The target is a bacterial toxin of the RelE/StbE addiction module family.

Target sequence: MDSFDVIISPKALSQLNDYIDYLQYTLLNDQAAYNVWQDALETREQLSKVAGSLKFCAHPQLKKNGYRAIHFMRHRYLMLYRVEGTTAYVDAVYHQLQDYENTFADELKH

Starting nanobody sequence: EVQLVESGGGLVQAGGSLRLSCVASGIAFSIDFMAWYRQPPGNERDWVATILRTPIFYADSVKGRFTVSRDNAKNTLYLQMNSLEPEDTATYYCWDEAYNIWGQGTLVTVSS

Modelled complex:
Amino acid sequence: MDSFDVIISPKALSQLNDYIDYLQYTLLNDQAAYNVWQDALETREQLSKVAGSLKFCAHPQLKKNGYRAIHFMRHRYLMLYRVEGTTAYVDAVYHQLQDYENTFADELKH
Amino acid sequence: EVQLVESGGGLVQAGGSLRLSCVASGIAFSIDFMAWYRQPPGNERDWVATILRTPIFYADSVKGRFTVSRDNAKNTLYLQMNSLEPEDTATYYCWDEAYNIWGQGTLVTVSS
């Protein structure tokens, strides 16, 4: 049963767009850009079903603030999100190899 | 609070053209990550095209015939449909990924 609305913040959308732009316009790989976009759509759909059951992030500040990660189905990206009621708020998108928990935790200090 | 309203649908003969509009209202000031979908009668909703801040993607069935554009000053997303075929008959919806909002749709009927 689908149980969560998914809302993606302007910051997270900008990050996703930047990754796709890099693939398409810097690496000149239209197919990779398209595949990442399709994966983002699929990952959003999966999130609407499982947002309440995924583990919290390991970083203490992210865990304290209720952040969890959902990984893309076929690519090395992830969404950092939090749940409020029946809504999952995706607040950031990172590449899996980045130091994303520390990076995002530093941004939350603001 | 954000609302999407599609318009521009109607009856057109095969080979014809239509331009659909999707006007966004509410708090949103940028229409990044917008998409067009369509639902043929009696069928599931199918993806048609997506416009991100820069990249634009099209379904294979509409490439070369349909063009997405936007006018940020008017908060409007457009779908220019050329060389229409009877198989393009559907209710067309715009979708905003940021707010996960759908419009109510506009019916396009392509005859013979």

All structures and binding effects described here are computed predictions rather than measurements.

What happens when the binder's CDR2 takes the swaps P55A and F57L? Pro55 rests against target Ile20 and Asp21, and Phe57 against target Ile20, Ala33, Tyr34 and Trp37. The pair is predicted to strengthen binding greatly, and this variant becomes the working design. Ala55 keeps Ile20 and adds a backbone hydrogen bond to target Asn17, while Leu57 gives up only Tyr34. Smaller side chains and a freer backbone may help the loop settle against the helices.

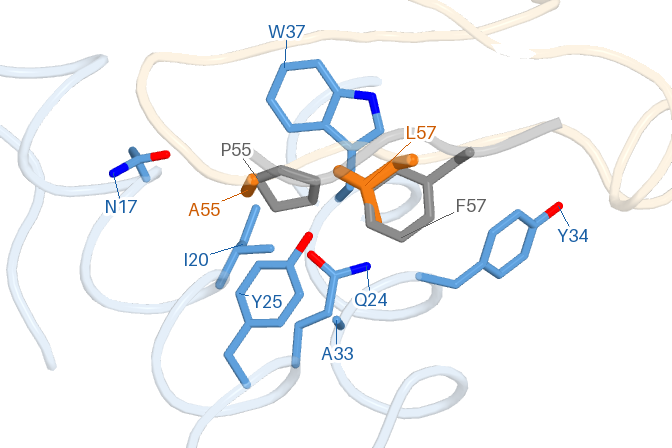
P55A and F57L near target Asn17, Ile20 and Trp37, with old side chains gray, new ones orange and target residues blue. Only one of the repeated predictions is pictured each time, with dashes for its possible hydrogen bonds; some don't hold up in repeat predictions, and the text doesn't count them.

How does F33M fare in CDR1, where Phe33 lies against target Pro10, Leu13 and Ser14? It ranks far worse. Met33 leaves that patch for target Trp37, suggesting that a flat ring covers it better than a flexible chain.

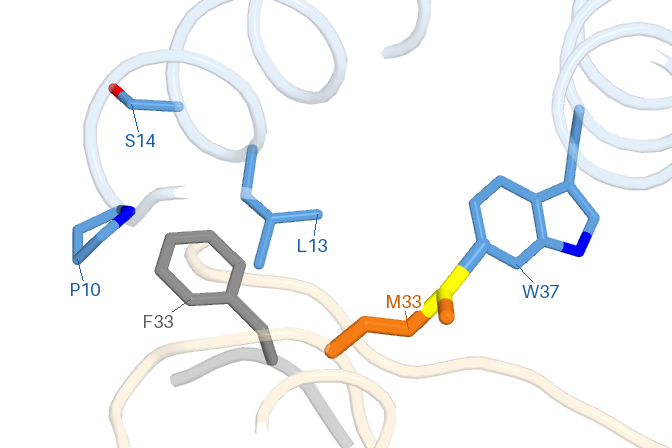
F33M beside target Pro10, Leu13, Ser14 and Trp37.

What about L57F with W95A? Binder Leu57 contacts target Ile20, Ala33 and Trp37, while Trp95 in CDR3 grazes target Arg44. Predicted binding weakens sharply. Phe57 trades Ile20 for target Tyr34, and Ala95 makes no lasting contact; either change could be responsible.

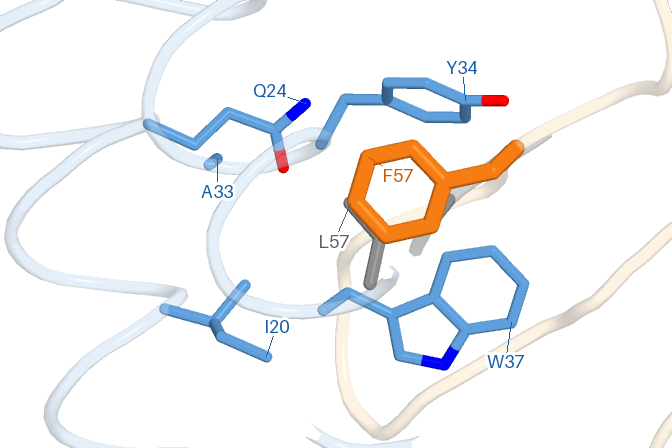
L57F among target Ile20, Ala33, Tyr34 and Trp37.

Is there room for A55L and N100W? Binder Ala55 meets target Asn17 and Ile20, and Asn100 in CDR3 brushes target Val6 and Ile7. This trial ranks far worse, and the binder cannot be placed reliably. Added bulk is a possible cause.

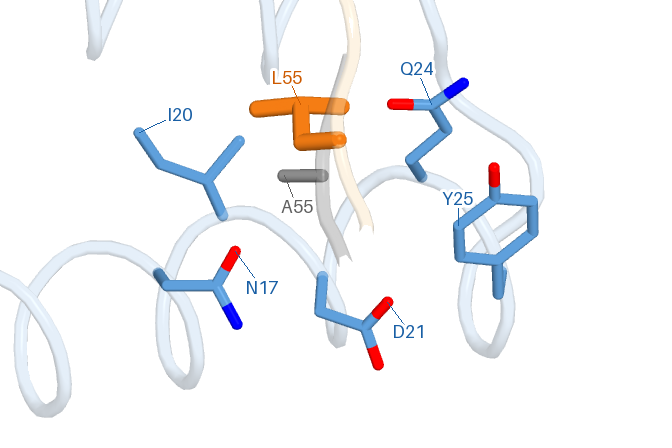
A55L near target Asn17, Ile20 and Asp21.

What does L52F do in CDR2, where Leu52 sits against target Asn17 and Trp37? The swap is predicted to weaken binding greatly. No dependable pose emerges, perhaps because a rigid ring is too large for the space leucine fills.

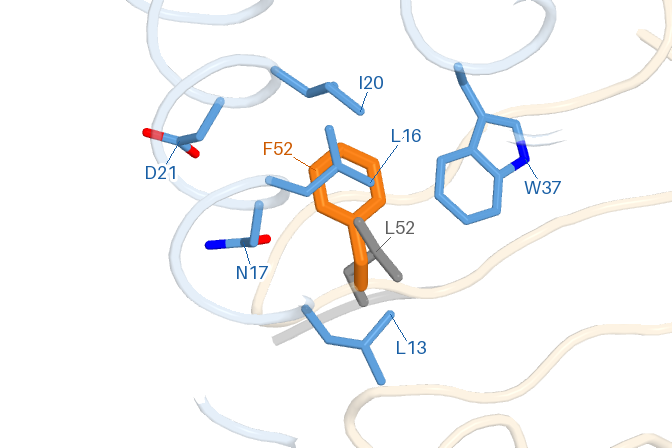
L52F laid onto the earlier pose, near target Asn17, Ile20 and Trp37.

And T50K with E97Y? Thr50 in CDR2 touches and hydrogen-bonds to target Trp37, while Glu97 in CDR3 contacts target Leu13 and forms a salt bridge with target Arg44. The variant ranks far worse, with its placement uncertain. Burying a charge beside Trp37 could be costly, as could losing the salt bridge.

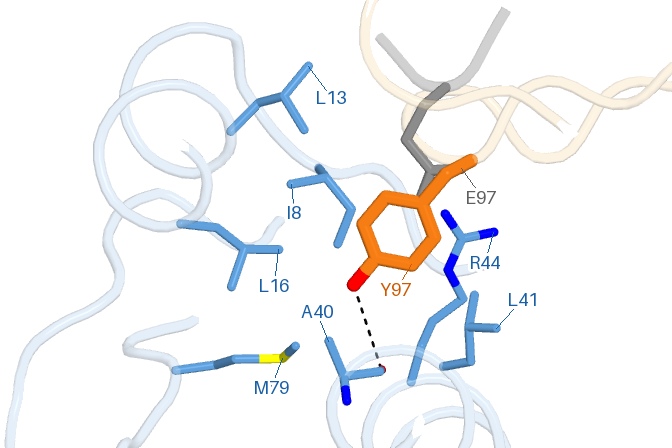
E97Y near target Leu13, Leu41 and Arg44.

How do the hydrophobic swaps T50L and N100F compare? Binder Thr50 has its hydrogen bond to target Trp37, and Asn100 lightly touches target Val6 and Ile7. They rank far worse than the working design. Phe100 reaches target Arg44, and Leu50 still meets Trp37 but without the hydrogen bond. That loss may matter, as may framework Trp47 parting from target Trp37 and Gln38.

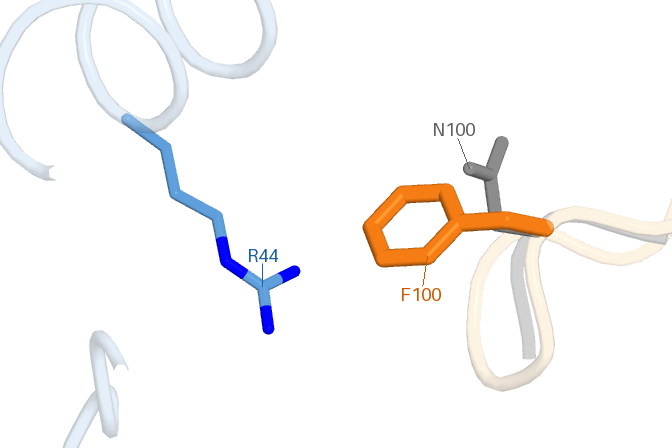
N100F beside target Arg44, with the old binder laid onto the new pose.

What follows from L52P and E97Y, given that binder Leu52 touches target Asn17 and Trp37, and Glu97 engages target Leu13 and Arg44? Binding is predicted to weaken. The pose shifts, and Tyr97 spreads across target Ile8, Leu13, Leu16, Ala40, Leu41 and Arg44, while Pro52 only skims target Asn17 and Ile20. Binder Phe33 also leaves target Pro10 and Ser14. Broad new contacts apparently do not repay the disturbed fit.

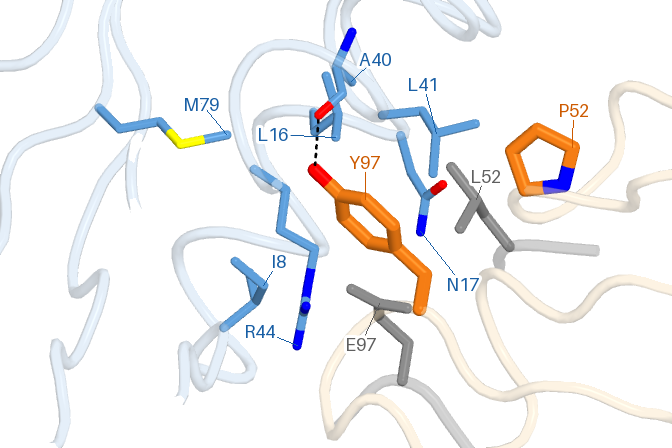
E97Y and L52P with target Ile8, Asn17, Ala40 and Arg44.

Where do R53E and A55P lead? Arg53 in CDR2 hydrogen-bonds to target Ser14, leans on Asn17 and pairs with Asp18; binder Ala55 touches target Ile20 and has a backbone bond to Asn17. The result ranks far worse and lacks a trustworthy pose. Glutamate may repel Asp18, and proline has no backbone amide hydrogen to donate.

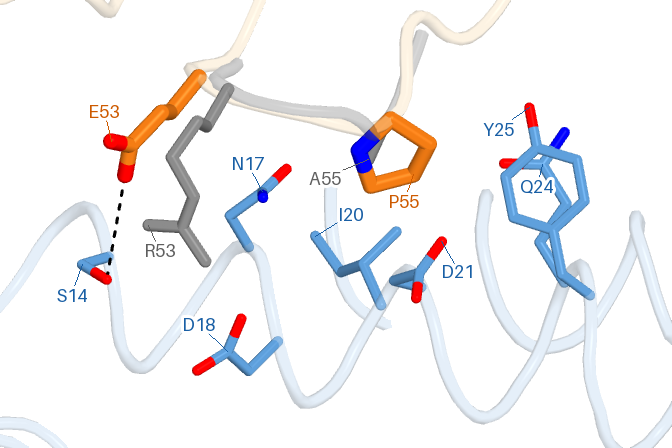
A55P and R53E near target Ser14, Asn17, Asp18 and Ile20.

What if A55K joins E97M? The binder's alanine sits at target Asn17 and Ile20, its glutamate at target Leu13 and Arg44. Together the swaps are predicted to weaken binding greatly. Lys55 merely grazes target Gln24 and Tyr25, while Met97 contacts target Ile8 and Trp37. Losing alanine's close fit is one explanation, though this trial alone cannot separate the swaps.

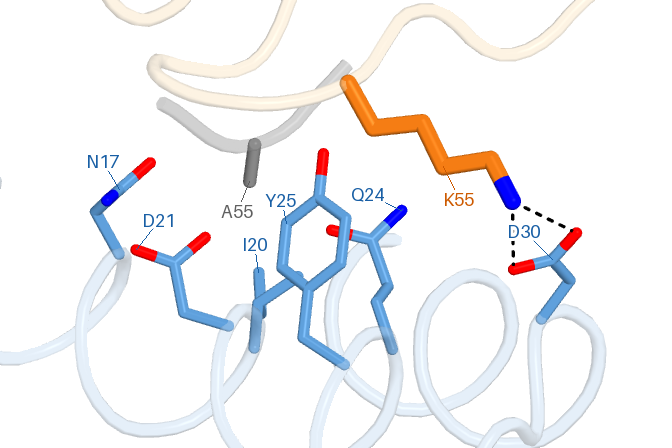
A55K near target Ile20, Gln24 and Tyr25.

Do T54E and L57Q suit CDR2? Thr54 hydrogen-bonds to target Asn17 and Asp21, and Leu57 covers target Ile20, Ala33 and Trp37. The pair ranks far worse, with no reliable arrangement to inspect. Glutamate could repel Asp21, and polar glutamine may suit the hydrophobic patch poorly.

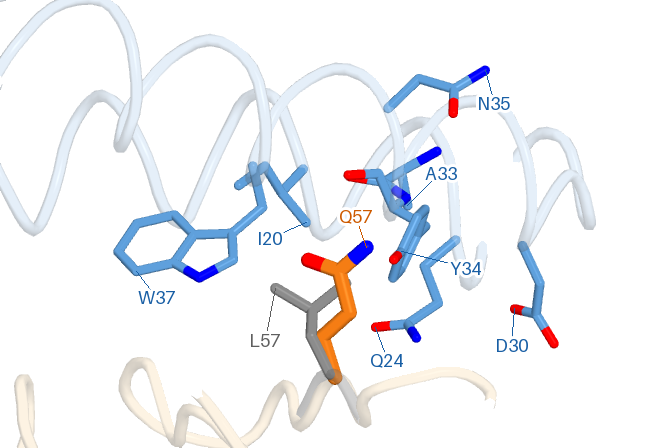
L57Q laid onto the earlier pose, near target Ile20, Ala33 and Trp37.

What of A55I and L57M, which keep both binder positions nonpolar? Ala55 and Leu57 share target Ile20, with the first also at target Asn17 and the second at Ala33 and Trp37. Predicted binding is much weaker and the pose is unresolved. Shape probably matters here as well as hydrophobicity.

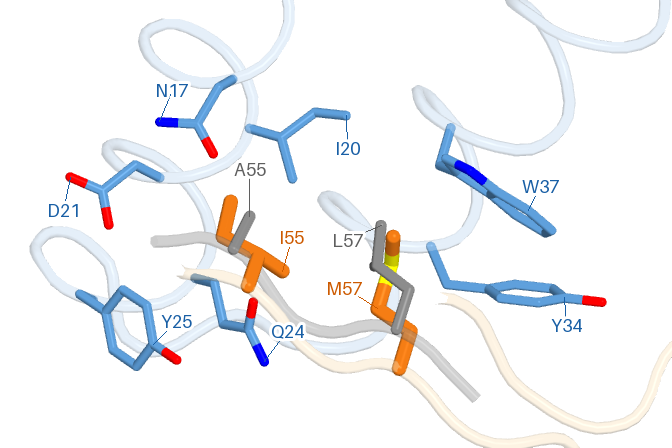
A55I and L57M near target Asn17, Ile20 and Trp37.

How does the binder respond to L52Q and E97W? Leu52 lies against target Asn17 and Trp37, and Glu97 against target Leu13 and Arg44. It ranks far worse and finds no convincing pose, so contacts cannot say whether polarity at 52 or bulk at 97 is to blame.

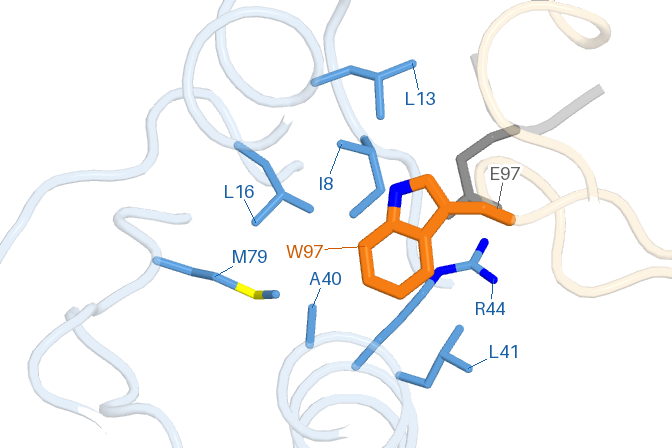
E97W near target Leu13, Leu41 and Arg44.

What comes of removing CDR2 hydroxyls with T54L and Y58F? Thr54 bonds to target Asn17 and Asp21, whereas Tyr58 just brushes target Tyr34. A large weakening of binding is predicted, with the placement in doubt. Leucine cannot supply threonine's side-chain hydrogen bonds, a plausible but unisolated cause.

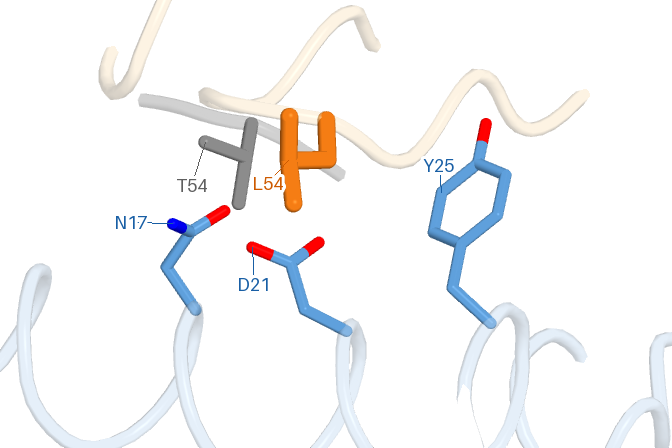
T54L beside target Asn17, Asp21 and Tyr25.

What does E97M do alone, replacing the binder glutamate that touches target Leu13 and pairs with target Arg44? It ranks better and enters the working design. Met97 keeps Leu13 and adds target Trp37, so flexible nonpolar packing seems worth more here than the salt bridge. This also points to A55K as the problem in their earlier pairing.

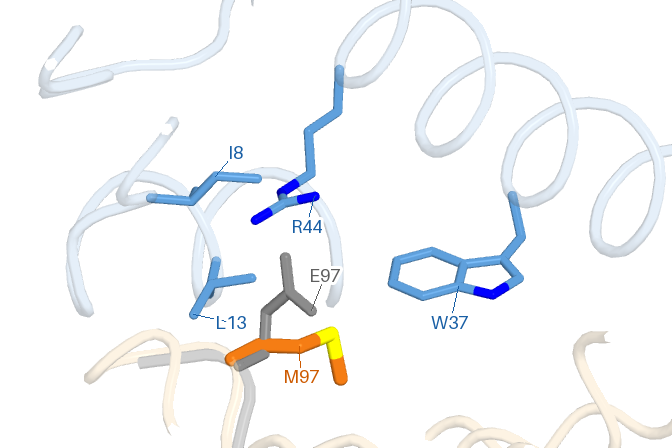
E97M among target Ile8, Leu13, Trp37 and Arg44.

Do R53A and M97L make a difference? Binder Arg53 now touches and hydrogen-bonds to target Ser14, with a backbone bond to Asn17, and Met97 rests on target Leu13 and Trp37. The variant ranks about the same, so the working design stands. Ala53 retains the backbone bond and Leu97 the same partners, suggesting that arginine's side chain is dispensable, unless the effects cancel.

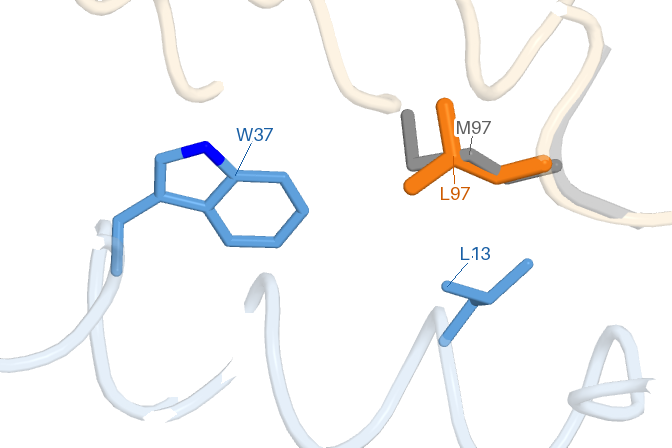
M97L beside target Leu13 and Trp37.

How about R53Q with A98P? Binder Arg53 engages target Ser14 and Asn17, while Ala98 in CDR3 skims target Ile7, Ile8, Pro10 and Leu13. These swaps are predicted to strengthen binding, and both are kept. Gln53 preserves arginine's contacts, and Pro98 settles onto Pro10 and Leu13. Closer packing or a stiffer loop may help, though neither swap is tested alone.

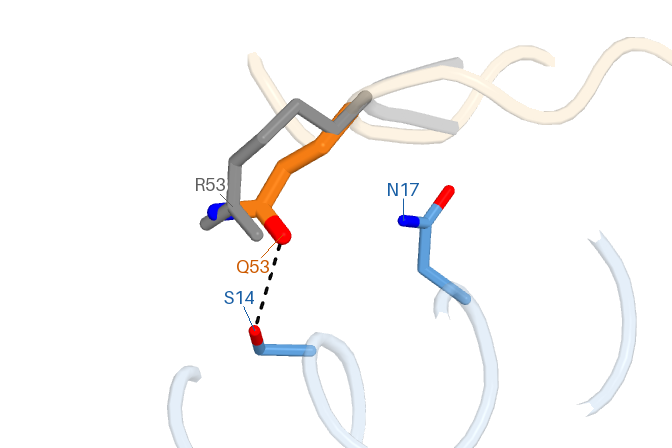
R53Q beside target Ser14 and Asn17.

The best design overall carries R53Q, P55A, F57L, E97M and A98P. It ranks far better than the start, and its interface is predicted with confidence.

Final sequence: EVQLVESGGGLVQAGGSLRLSCVASGIAFSIDFMAWYRQPPGNERDWVATILQTAILYADSVKGRFTVSRDNAKNTLYLQMNSLEPEDTATYYCWDMPYNIWGQGTLVTVSS

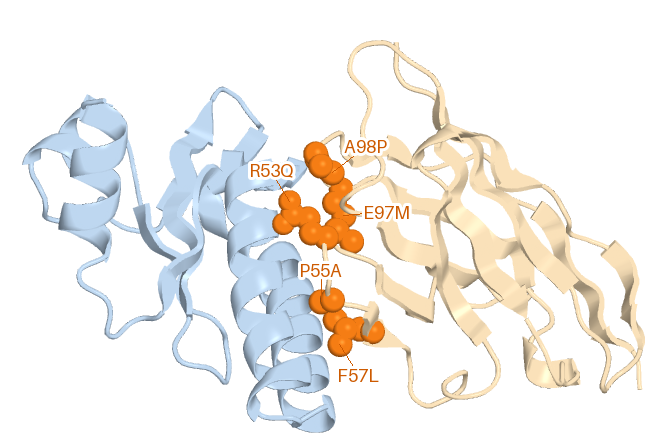
The final complex, with the target pale blue, the binder pale orange and side chains that differ from the start as orange spheres.

The predictions favor a binder that covers the target's helical face with closely fitting nonpolar side chains. Aromatic Phe33 and compact Pro98 cover target Pro10 and Leu13, and methionine or perhaps leucine at 97 spans target Leu13 and Trp37. Binder Trp47, Leu52 and Leu57 surround that same tryptophan, while small, polar Thr50 hydrogen-bonds to it.

They also favor a hydrogen-bonded CDR2, with Gln53 at target Ser14, Thr54 at target Asn17 and Asp21, and a small Ala55 whose backbone reaches Asn17. Binder Trp95 and Asn100 meet target Arg44 without a salt bridge. The predictions argue against methionine at 33 and phenylalanine at 52. Less certainly, since these swaps come in pairs, they disfavor bulk or proline at 55, acidic residues at 53 or 54, and replacing Thr50, Thr54 or Leu57.